Changing a minibinder against methionine sulfoxide reductase MsrA

Our target was the peptide methionine sulfoxide reductase MsrA from Alphaproteobacteria.

Target sequence: MQSIYLAGGCFWCTEAIFNQVKGINKIIPGYIGGKTPNPTYNMICNGNTGHAEAIECNFDEKIISLDDILEIFFSTHDPTQLNGQGNDIGTQYRSAIFCSTKLQKNKVDKFINSIQSNYVKKIVTEVKYGETFFKAEEYHFDYFKKNSNVPYCEIVIKPKLEKLKLIHGNKCNKF

Starting binder, a minibinder of 67 residues: MPFYRFLSPRRRALARRFEPRVREIFREHGSLGLSAQFFALGEAFQGLDEEEQEVSTRVELEVLRER

Here is the predicted structure of the unmutated complex.
Amino acid sequence: MQSIYLAGGCFWCTEAIFNQVKGINKIIPGYIGGKTPNPTYNMICNGNTGHAEAIECNFDEKIISLDDILEIFFSTHDPTQLNGQGNDIGTQYRSAIFCSTKLQKNKVDKFINSIQSNYVKKIVTEVKYGETFFKAEEYHFDYFKKNSNVPYCEIVIKPKLEKLKLIHGNKCNKF
Amino acid sequence: MPFYRFLSPRRRALARRFEPRVREIFREHGSLGLSAQFFALGEAFQGLDEEEQEVSTRVELEVLRER
Repeated sequence: MQSIYLAGGCFWCTEAIFNQVKGINKIIPGYIGGKTPNPTYNMICNGNTGHAEAIECNFDEKIISLDDILEIFFSTHDPTQLNGQGNDIGTQYRSAIFCSTKLQKNKVDKFINSIQSNYVKKIVTEVKYGETFFKAEEYHFDYFKKNSNVPYCEIVIKPKLEKLKLIHGNKCNKF
Repeated sequence: MPFYRFLSPRRRALARRFEPRVREIFREHGSLGLSAQFFALGEAFQGLDEEEQEVSTRVELEVLRER
């Protein structure tokens, strides 16, 4: 079992994506990479905490590899958009990966280098390790499952899930 | 709003009640990311029954489409 922290825009999106993936044992939305201790969602939304919205992703490397997780992550958001993701503008929506160990960080760095040529623009994904993760408020847990008919879910999240199914369907649970 | 003509009188009354609050919330939170705007709408419309939620969701979508 390993943990990795993935920030690919609004954590409702990232949570919904990885909830479909085989070999993921636990997903927790939260905040990481900033200086403000014990941040609240309202503080994050103001954009001045330095934290990214992220998920804690706990995965079984016997079922899904780190490379598989990274393939899914990079294909389901725009890693070349600085300090935002689509219409979610601000450093809290930045592309970032926070690793559990230095070894995991090195593997992530190598993976990014190997896929850079697939992008016209430079990948701007921040990669760090040793950062403290703060769980989000209960309202945010399983947001897509609880709120699948809300317009944000229809307009932003569902298209990402369709792309996930098309590209990575063999790595996903039944939709 | 054009979609009101397709609603029953009950649903139309609900939509007319919800529309000013939806517009106010989008206006007040318009500088935030889109997800934060929908968080604010969720906070404002707690406790709705299923029919009320269907109507509020449709109003939210139609107001967003104007932008």

Every structure and every effect on binding that follows was computed from a predicted complex, and none was measured.

Design 1. We began with the binder's phenylalanine 38 changed to isoleucine, and the predicted verdict on binding was that it held about steady. In the starting design, our first reference, Phe38 sat on the third helix and rested against the target's Val150, Pro151 and Tyr152. Isoleucine kept Tyr152, let go of Val150 and Pro151, and picked up Trp12. Elsewhere, the binder's Leu64 came to lie against the target's Ile155. Perhaps the new hydrophobic contacts made up for the lost ones. With no clear gain, we kept the starting design.

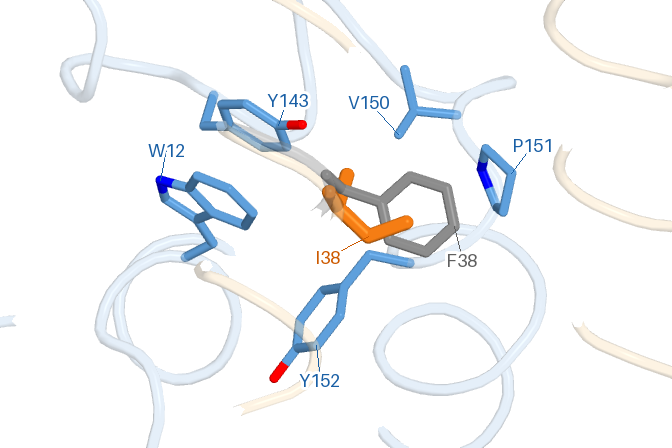
Phenylalanine 38 to isoleucine, with the old side chain in gray, the new one in orange, and the target's Trp12, Tyr143, Val150, Pro151 and Tyr152 in blue. Throughout, dashed lines are the polar contacts of just the one model drawn; the discussion ignores those that don't recur across predictions.

Design 2. Next came two changes together, alanine 36 to tyrosine and glutamate 60 to isoleucine, which made the binder far inferior to the reference in predicted binding. Ala36, on the third helix, had been tucked against the target's Cys45, while Glu60, on the fourth, had only grazed Pro151. The model could not place the changed binder with confidence, so there were no new contacts to inspect. A tyrosine might have been too large for the alanine's space, or the loss of the glutamate might have mattered. We could not separate the two, and kept neither.

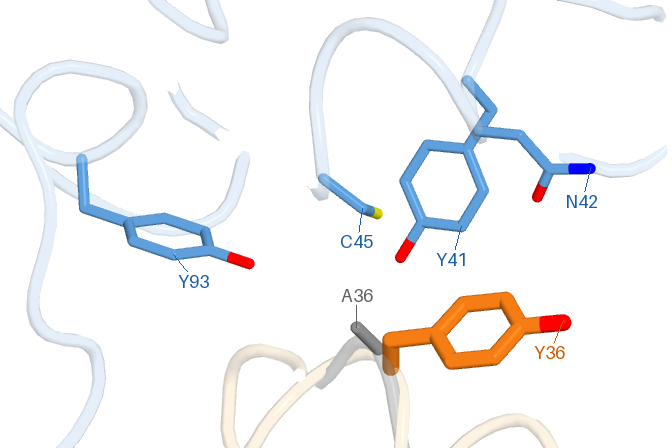
Alanine 36 to tyrosine, shown with the target's Tyr41, Asn42, Cys45 and Tyr93.

Design 3. With phenylalanine 39 changed to proline and glutamate 60 to phenylalanine, the target was predicted to find the binder a far looser partner. Phe39 had nestled among the target's Trp12, Tyr41, Tyr139 and His140, an aromatic cluster well suited to another ring. Proline offers much less surface, and inside a helix it also lacks the backbone NH needed for the usual hydrogen bond. That made it a plausible culprit, but a bulky ring had also arrived at position 60, near the target's Pro151. No reliable arrangement of the complex emerged, and the reference stood.

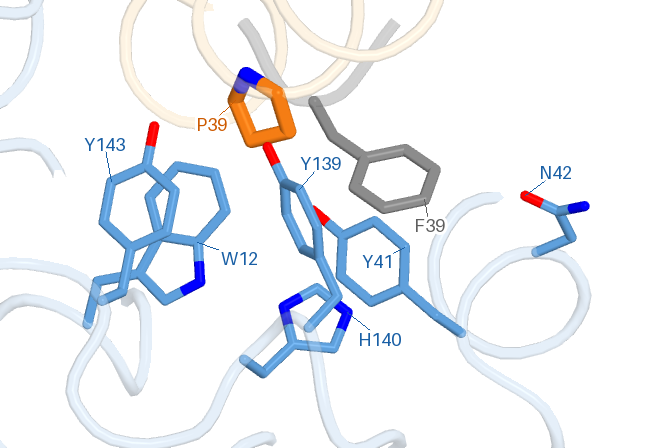
Phenylalanine 39 to proline, with the variant laid onto the earlier design's pose beside the target's Trp12, Tyr41, Asn42, Tyr139, His140 and Tyr143.

Design 4. Given alanine 36 to glycine and phenylalanine 38 to leucine, the model expected greatly diminished binding. Glycine removed the methyl group that had met the target's Cys45, and it generally makes a helix less stable. Leucine replaced the flat ring that had lain on Val150, Pro151 and Tyr152 with a smaller, branched group. Either could have unsettled the third helix's fit, but the binder's position was too uncertain to tell us. Both changes were dropped.

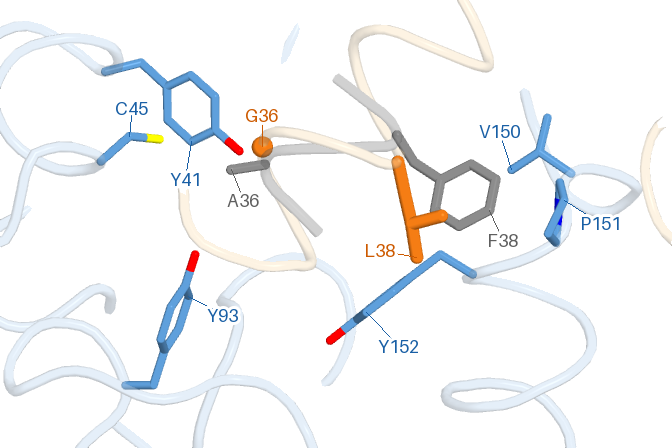
Phenylalanine 38 to leucine and alanine 36 to glycine, shown with the target's Tyr41, Cys45, Tyr93, Val150, Pro151 and Tyr152.

Design 5. The variant carrying glutamate 43 to glutamine was predicted to associate more readily than the reference. Position 43 lay on the third helix at the fringe of the interface, where glutamate had just brushed the target's Tyr139. Glutamine did the same, so the contacts did not explain the gain. The change preserved size and polarity while removing a negative charge, and one could infer that a neutral side chain suited this edge better. We carried Gln43 forward, and this design became the reference.

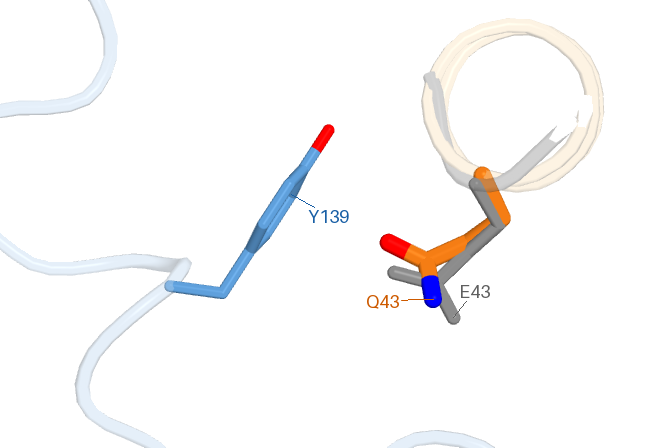
Glutamate 43 to glutamine, shown with the target's Tyr139.

Design 6. When alanine 36 went to serine and phenylalanine 38 to asparagine, predicted binding went down sharply. Both changes put polar groups where nonpolar ones had touched the target, at Cys45 for position 36 and along Val150, Pro151 and Tyr152 for position 38. Burying a polar group is costly unless it finds a hydrogen-bonding partner, which may have been the trouble. The model offered no trustworthy placement, however, and we could not divide the blame. The Gln43 design remained the reference.

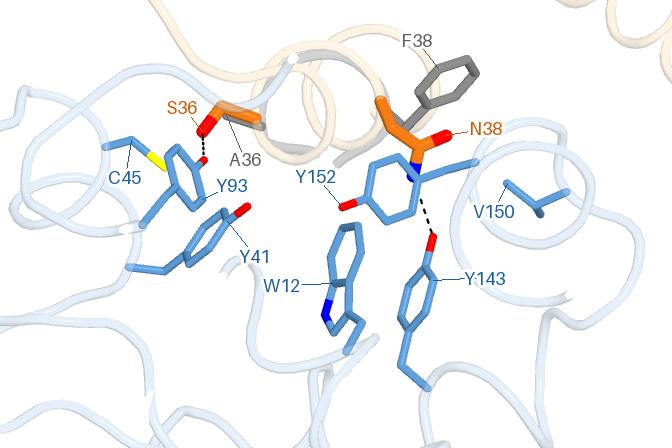
Phenylalanine 38 to asparagine and alanine 36 to serine, shown with the target's Trp12, Tyr41, Cys45, Tyr93, Tyr143, Val150 and Tyr152.

Design 7. For leucine 34 to tyrosine, the computed verdict was that binding worsened. Leu34, near the start of the third helix, had leaned on the target's Asn87 and Tyr152 while its backbone made a hydrogen bond to Asp88. Tyrosine preserved all of this, so no missing contact accounted for the result. Possibly the site preferred the particular shape of leucine, and a long, rigid ring reached the same neighbors less comfortably. We stayed with leucine.

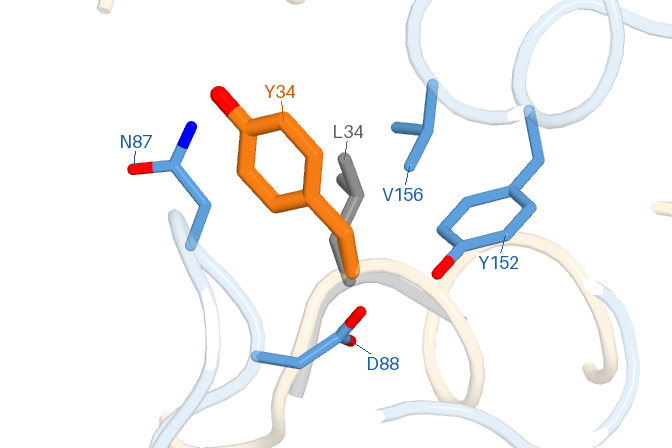
Leucine 34 to tyrosine, shown with the target's Asn87, Asp88, Tyr152 and Val156.

Design 8. Changing glutamate 60 to tyrosine, on its own, left the binder far behind the reference in predicted binding. The glutamate had made only glancing contact with the target's Pro151, yet with tyrosine there the model could no longer settle on a complex. Isoleucine and phenylalanine at this position had also appeared in designs 2 and 3, so we could not assume that the other changes in those pairs had caused the losses. The position seemed to dislike bulky, largely hydrophobic replacements, for reasons its faint contact did not reveal. Glu60 stayed.

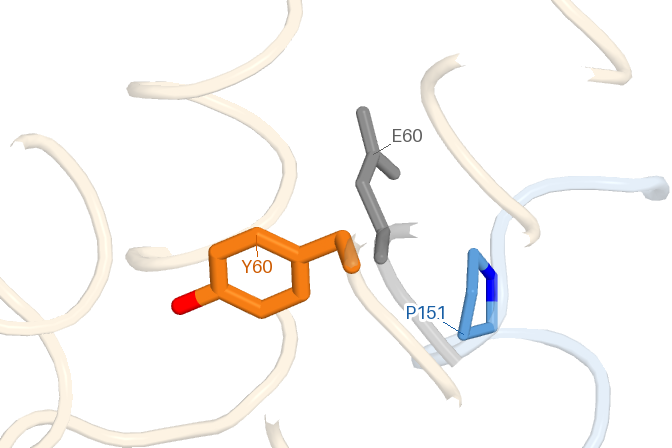
Glutamate 60 to tyrosine, with the variant laid onto the earlier design's pose beside the target's Pro151.

Design 9. With phenylalanine 38 to leucine as the only change, the target was expected to find the binder a much looser partner. The ring's contacts with the target's Val150, Pro151 and Tyr152 gave way to no dependable binding position at all. Leucine alone could therefore produce a loss like that of design 4, without the glycine. Remember that isoleucine, with the same atoms differently branched, had been tolerated in design 1. Exact shape apparently mattered here as well as hydrophobicity, and we kept the phenylalanine.

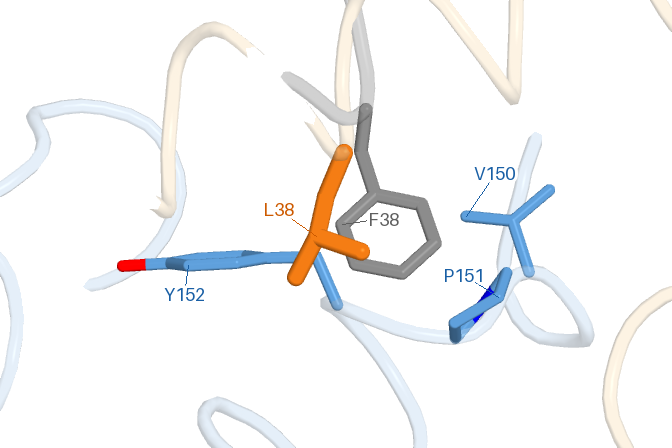
Phenylalanine 38 to leucine, shown with the target's Val150, Pro151 and Tyr152.

Design 10. Given phenylalanine 39 to methionine, the model anticipated severely reduced binding. Methionine is hydrophobic and comfortable in a helix, so this was a much gentler test of the position than proline had been. Even so, the model lost confidence in where the binder sat. The likely reading was that the target's Trp12, Tyr41, Tyr139 and His140 needed a broad, rigid ring to lie against, which a slender, flexible chain could not supply. Phe39 was retained.

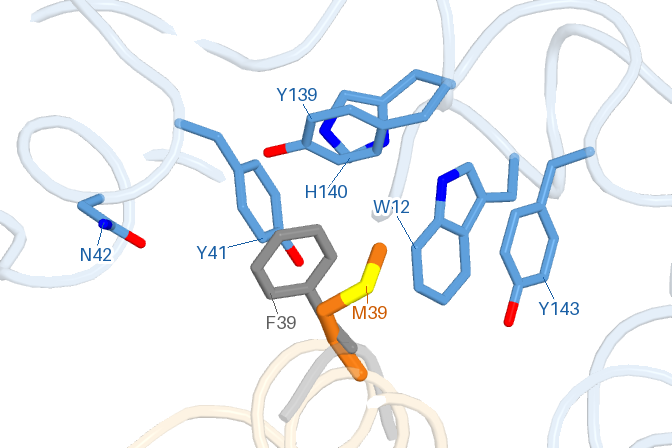
Phenylalanine 39 to methionine, shown with the target's Trp12, Tyr41, Asn42, Tyr139, His140 and Tyr143.

Design 11. The variant with leucine 34 to isoleucine and glycine 42 to valine was predicted to associate less readily than the reference. Ile34 still touched the target's Asn87 and Tyr152 and kept the backbone hydrogen bond to Asp88. Gly42, farther along the third helix, had skimmed Tyr139, whereas valine pressed against Val150. So a design could gain a hydrophobic contact and still fare worse. Both new residues branch close to the backbone, which helices tend to disfavor, but neither was tested alone and the contacts left the cause open. We took neither forward.

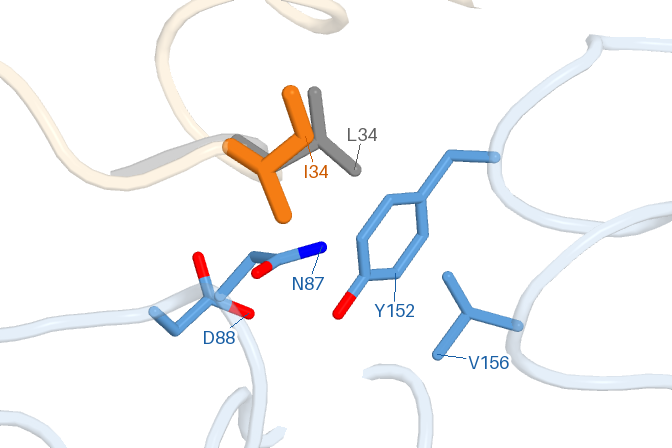
Leucine 34 to isoleucine, shown with the target's Asn87, Asp88, Tyr152 and Val156.

Design 12. On changing threonine 57 to alanine, predicted binding went up. Thr57, on the fourth helix, had sat against the target's Pro151, and alanine held that contact with only a methyl group. With the partner unchanged, the explanation had to be an inference. Alanine favors a helix more than threonine does, and a small nonpolar group may have suited the proline ring better than a branched one bearing a hydroxyl. Ala57 joined Gln43 in the new reference.

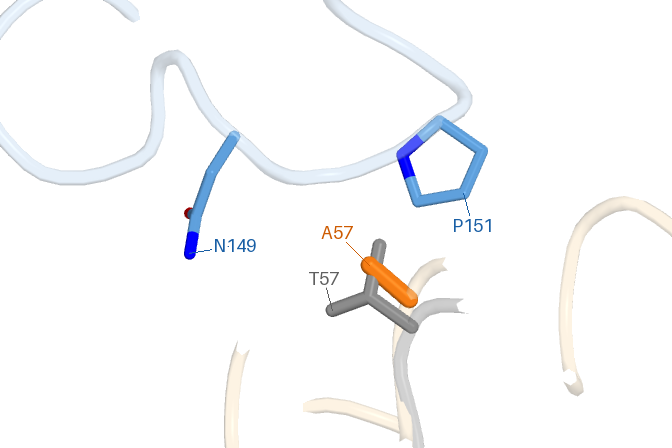
Threonine 57 to alanine, shown with the target's Asn149 and Pro151.

Design 13. For glycine 33 to alanine, the predicted verdict was essentially no difference in binding. Gly33 lay in the loop leading into the third helix, lightly touching the target's Asn87, Asp88, Ile89 and Tyr93. Alanine made firmer contact with Asp88 and Tyr93. There seemed to be room for a methyl group, but filling it brought no evident benefit, and the reference kept its glycine.

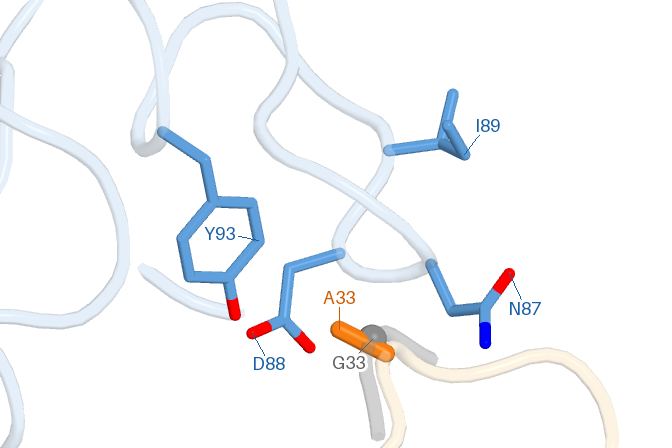
Glycine 33 to alanine, shown with the target's Asn87, Asp88, Ile89 and Tyr93.

Design 14. Serine 56 to leucine, together with leucine 61 to arginine, made the binder superior to the reference in predicted binding. Both positions lay on the fourth helix. Position 56 had no consistent contact with the target before or after. Leu61 had lain against the target's Pro151 and Ile155, and arginine kept only Pro151, so the contacts did not account for the improvement. Leucine may have steadied the helix, or arginine may have offered its nonpolar stem to the proline while turning its charge toward water. Neither could claim the credit alone, and both entered the new reference.

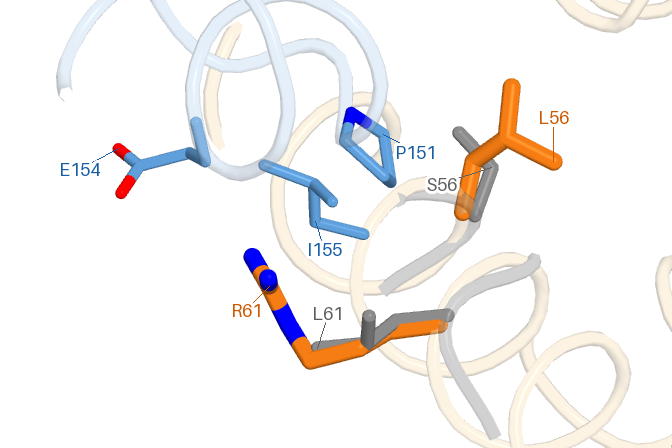
Leucine 61 to arginine and serine 56 to leucine, shown with the target's Pro151, Glu154 and Ile155.

Design 15. With glycine 33 to alanine introduced again, now into the updated reference, the target was predicted to find the binder much the same partner as before. Once more, light touches on the target's Asn87, Asp88, Ile89 and Tyr93 became closer packing on Asp88 and Tyr93. This time the binder's Ser35 also lost a hydrogen bond to Asp88. A gain and a loss may have offset each other, although the change had also been neutral without that loss. We again kept the glycine.

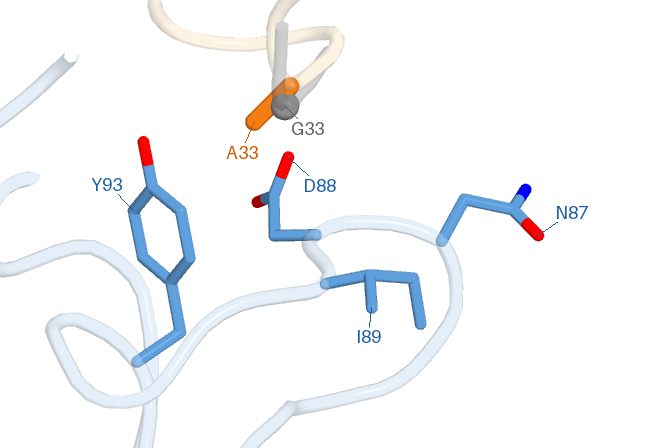
Glycine 33 to alanine in the updated reference, shown with the target's Asn87, Asp88, Ile89 and Tyr93.

Design 16. Given phenylalanine 38 to tyrosine, the model expected binding to be much diminished. The ring still lay on the target's Val150, Pro151 and Tyr152, so the contacts gave no explanation. The only chemical difference was a hydroxyl, which may have been crowded or left without a partner in largely nonpolar surroundings. That would fit a site that was particular about both shape and polarity. The reference was unchanged.

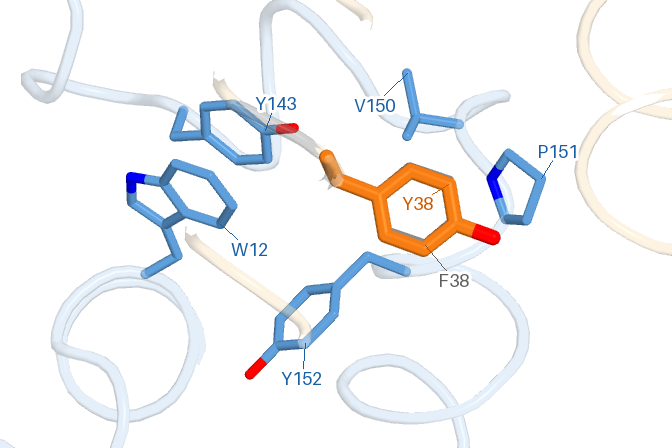
Phenylalanine 38 to tyrosine, shown with the target's Trp12, Tyr143, Val150, Pro151 and Tyr152.

The best design overall was design 14, carrying glutamate 43 to glutamine, serine 56 to leucine, threonine 57 to alanine and leucine 61 to arginine. Its predicted binding was far better than that of the starting design, and its interface was modelled with confidence.

Final sequence: MPFYRFLSPRRRALARRFEPRVREIFREHGSLGLSAQFFALGQAFQGLDEEEQEVLARVEREVLRER

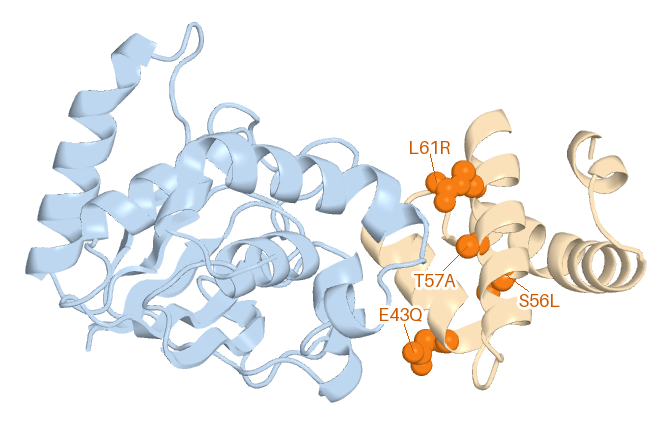
The whole final complex, with the target in pale blue, the binder in pale orange, and the side chains that differ from the start as orange spheres.

So what did this target want? The predictions favored leaving the core of the binder's third helix intact. Leu34 lay on the target's Asn87 and Tyr152, with a backbone hydrogen bond to Asp88. Ser35, which was never varied, packed against Cys10, Trp12 and Tyr152 and hydrogen-bonded to Asp88 and Tyr93. Little Ala36 met Cys45, though its replacements were only tested in pairs. Position 38 favored phenylalanine against Val150, Pro151 and Tyr152, with isoleucine the only tolerated substitute among those tried. Position 39 favored phenylalanine in the aromatic cluster of Trp12, Tyr41, Tyr139 and His140.

The predicted gains came from around that core: a neutral glutamine at 43, a small alanine at 57, and the pairing of Leu56 with Arg61. In the final model, the binder's Ala57, Glu60 and Arg61 all rested on the target's Pro151. The predictions argued against tyrosine at 34, leucine or tyrosine at 38, methionine at 39, and bulky, largely hydrophobic residues in place of Glu60. They favored exact fit in the center and modest adjustments at the edges, where an added contact was no guarantee of a better design.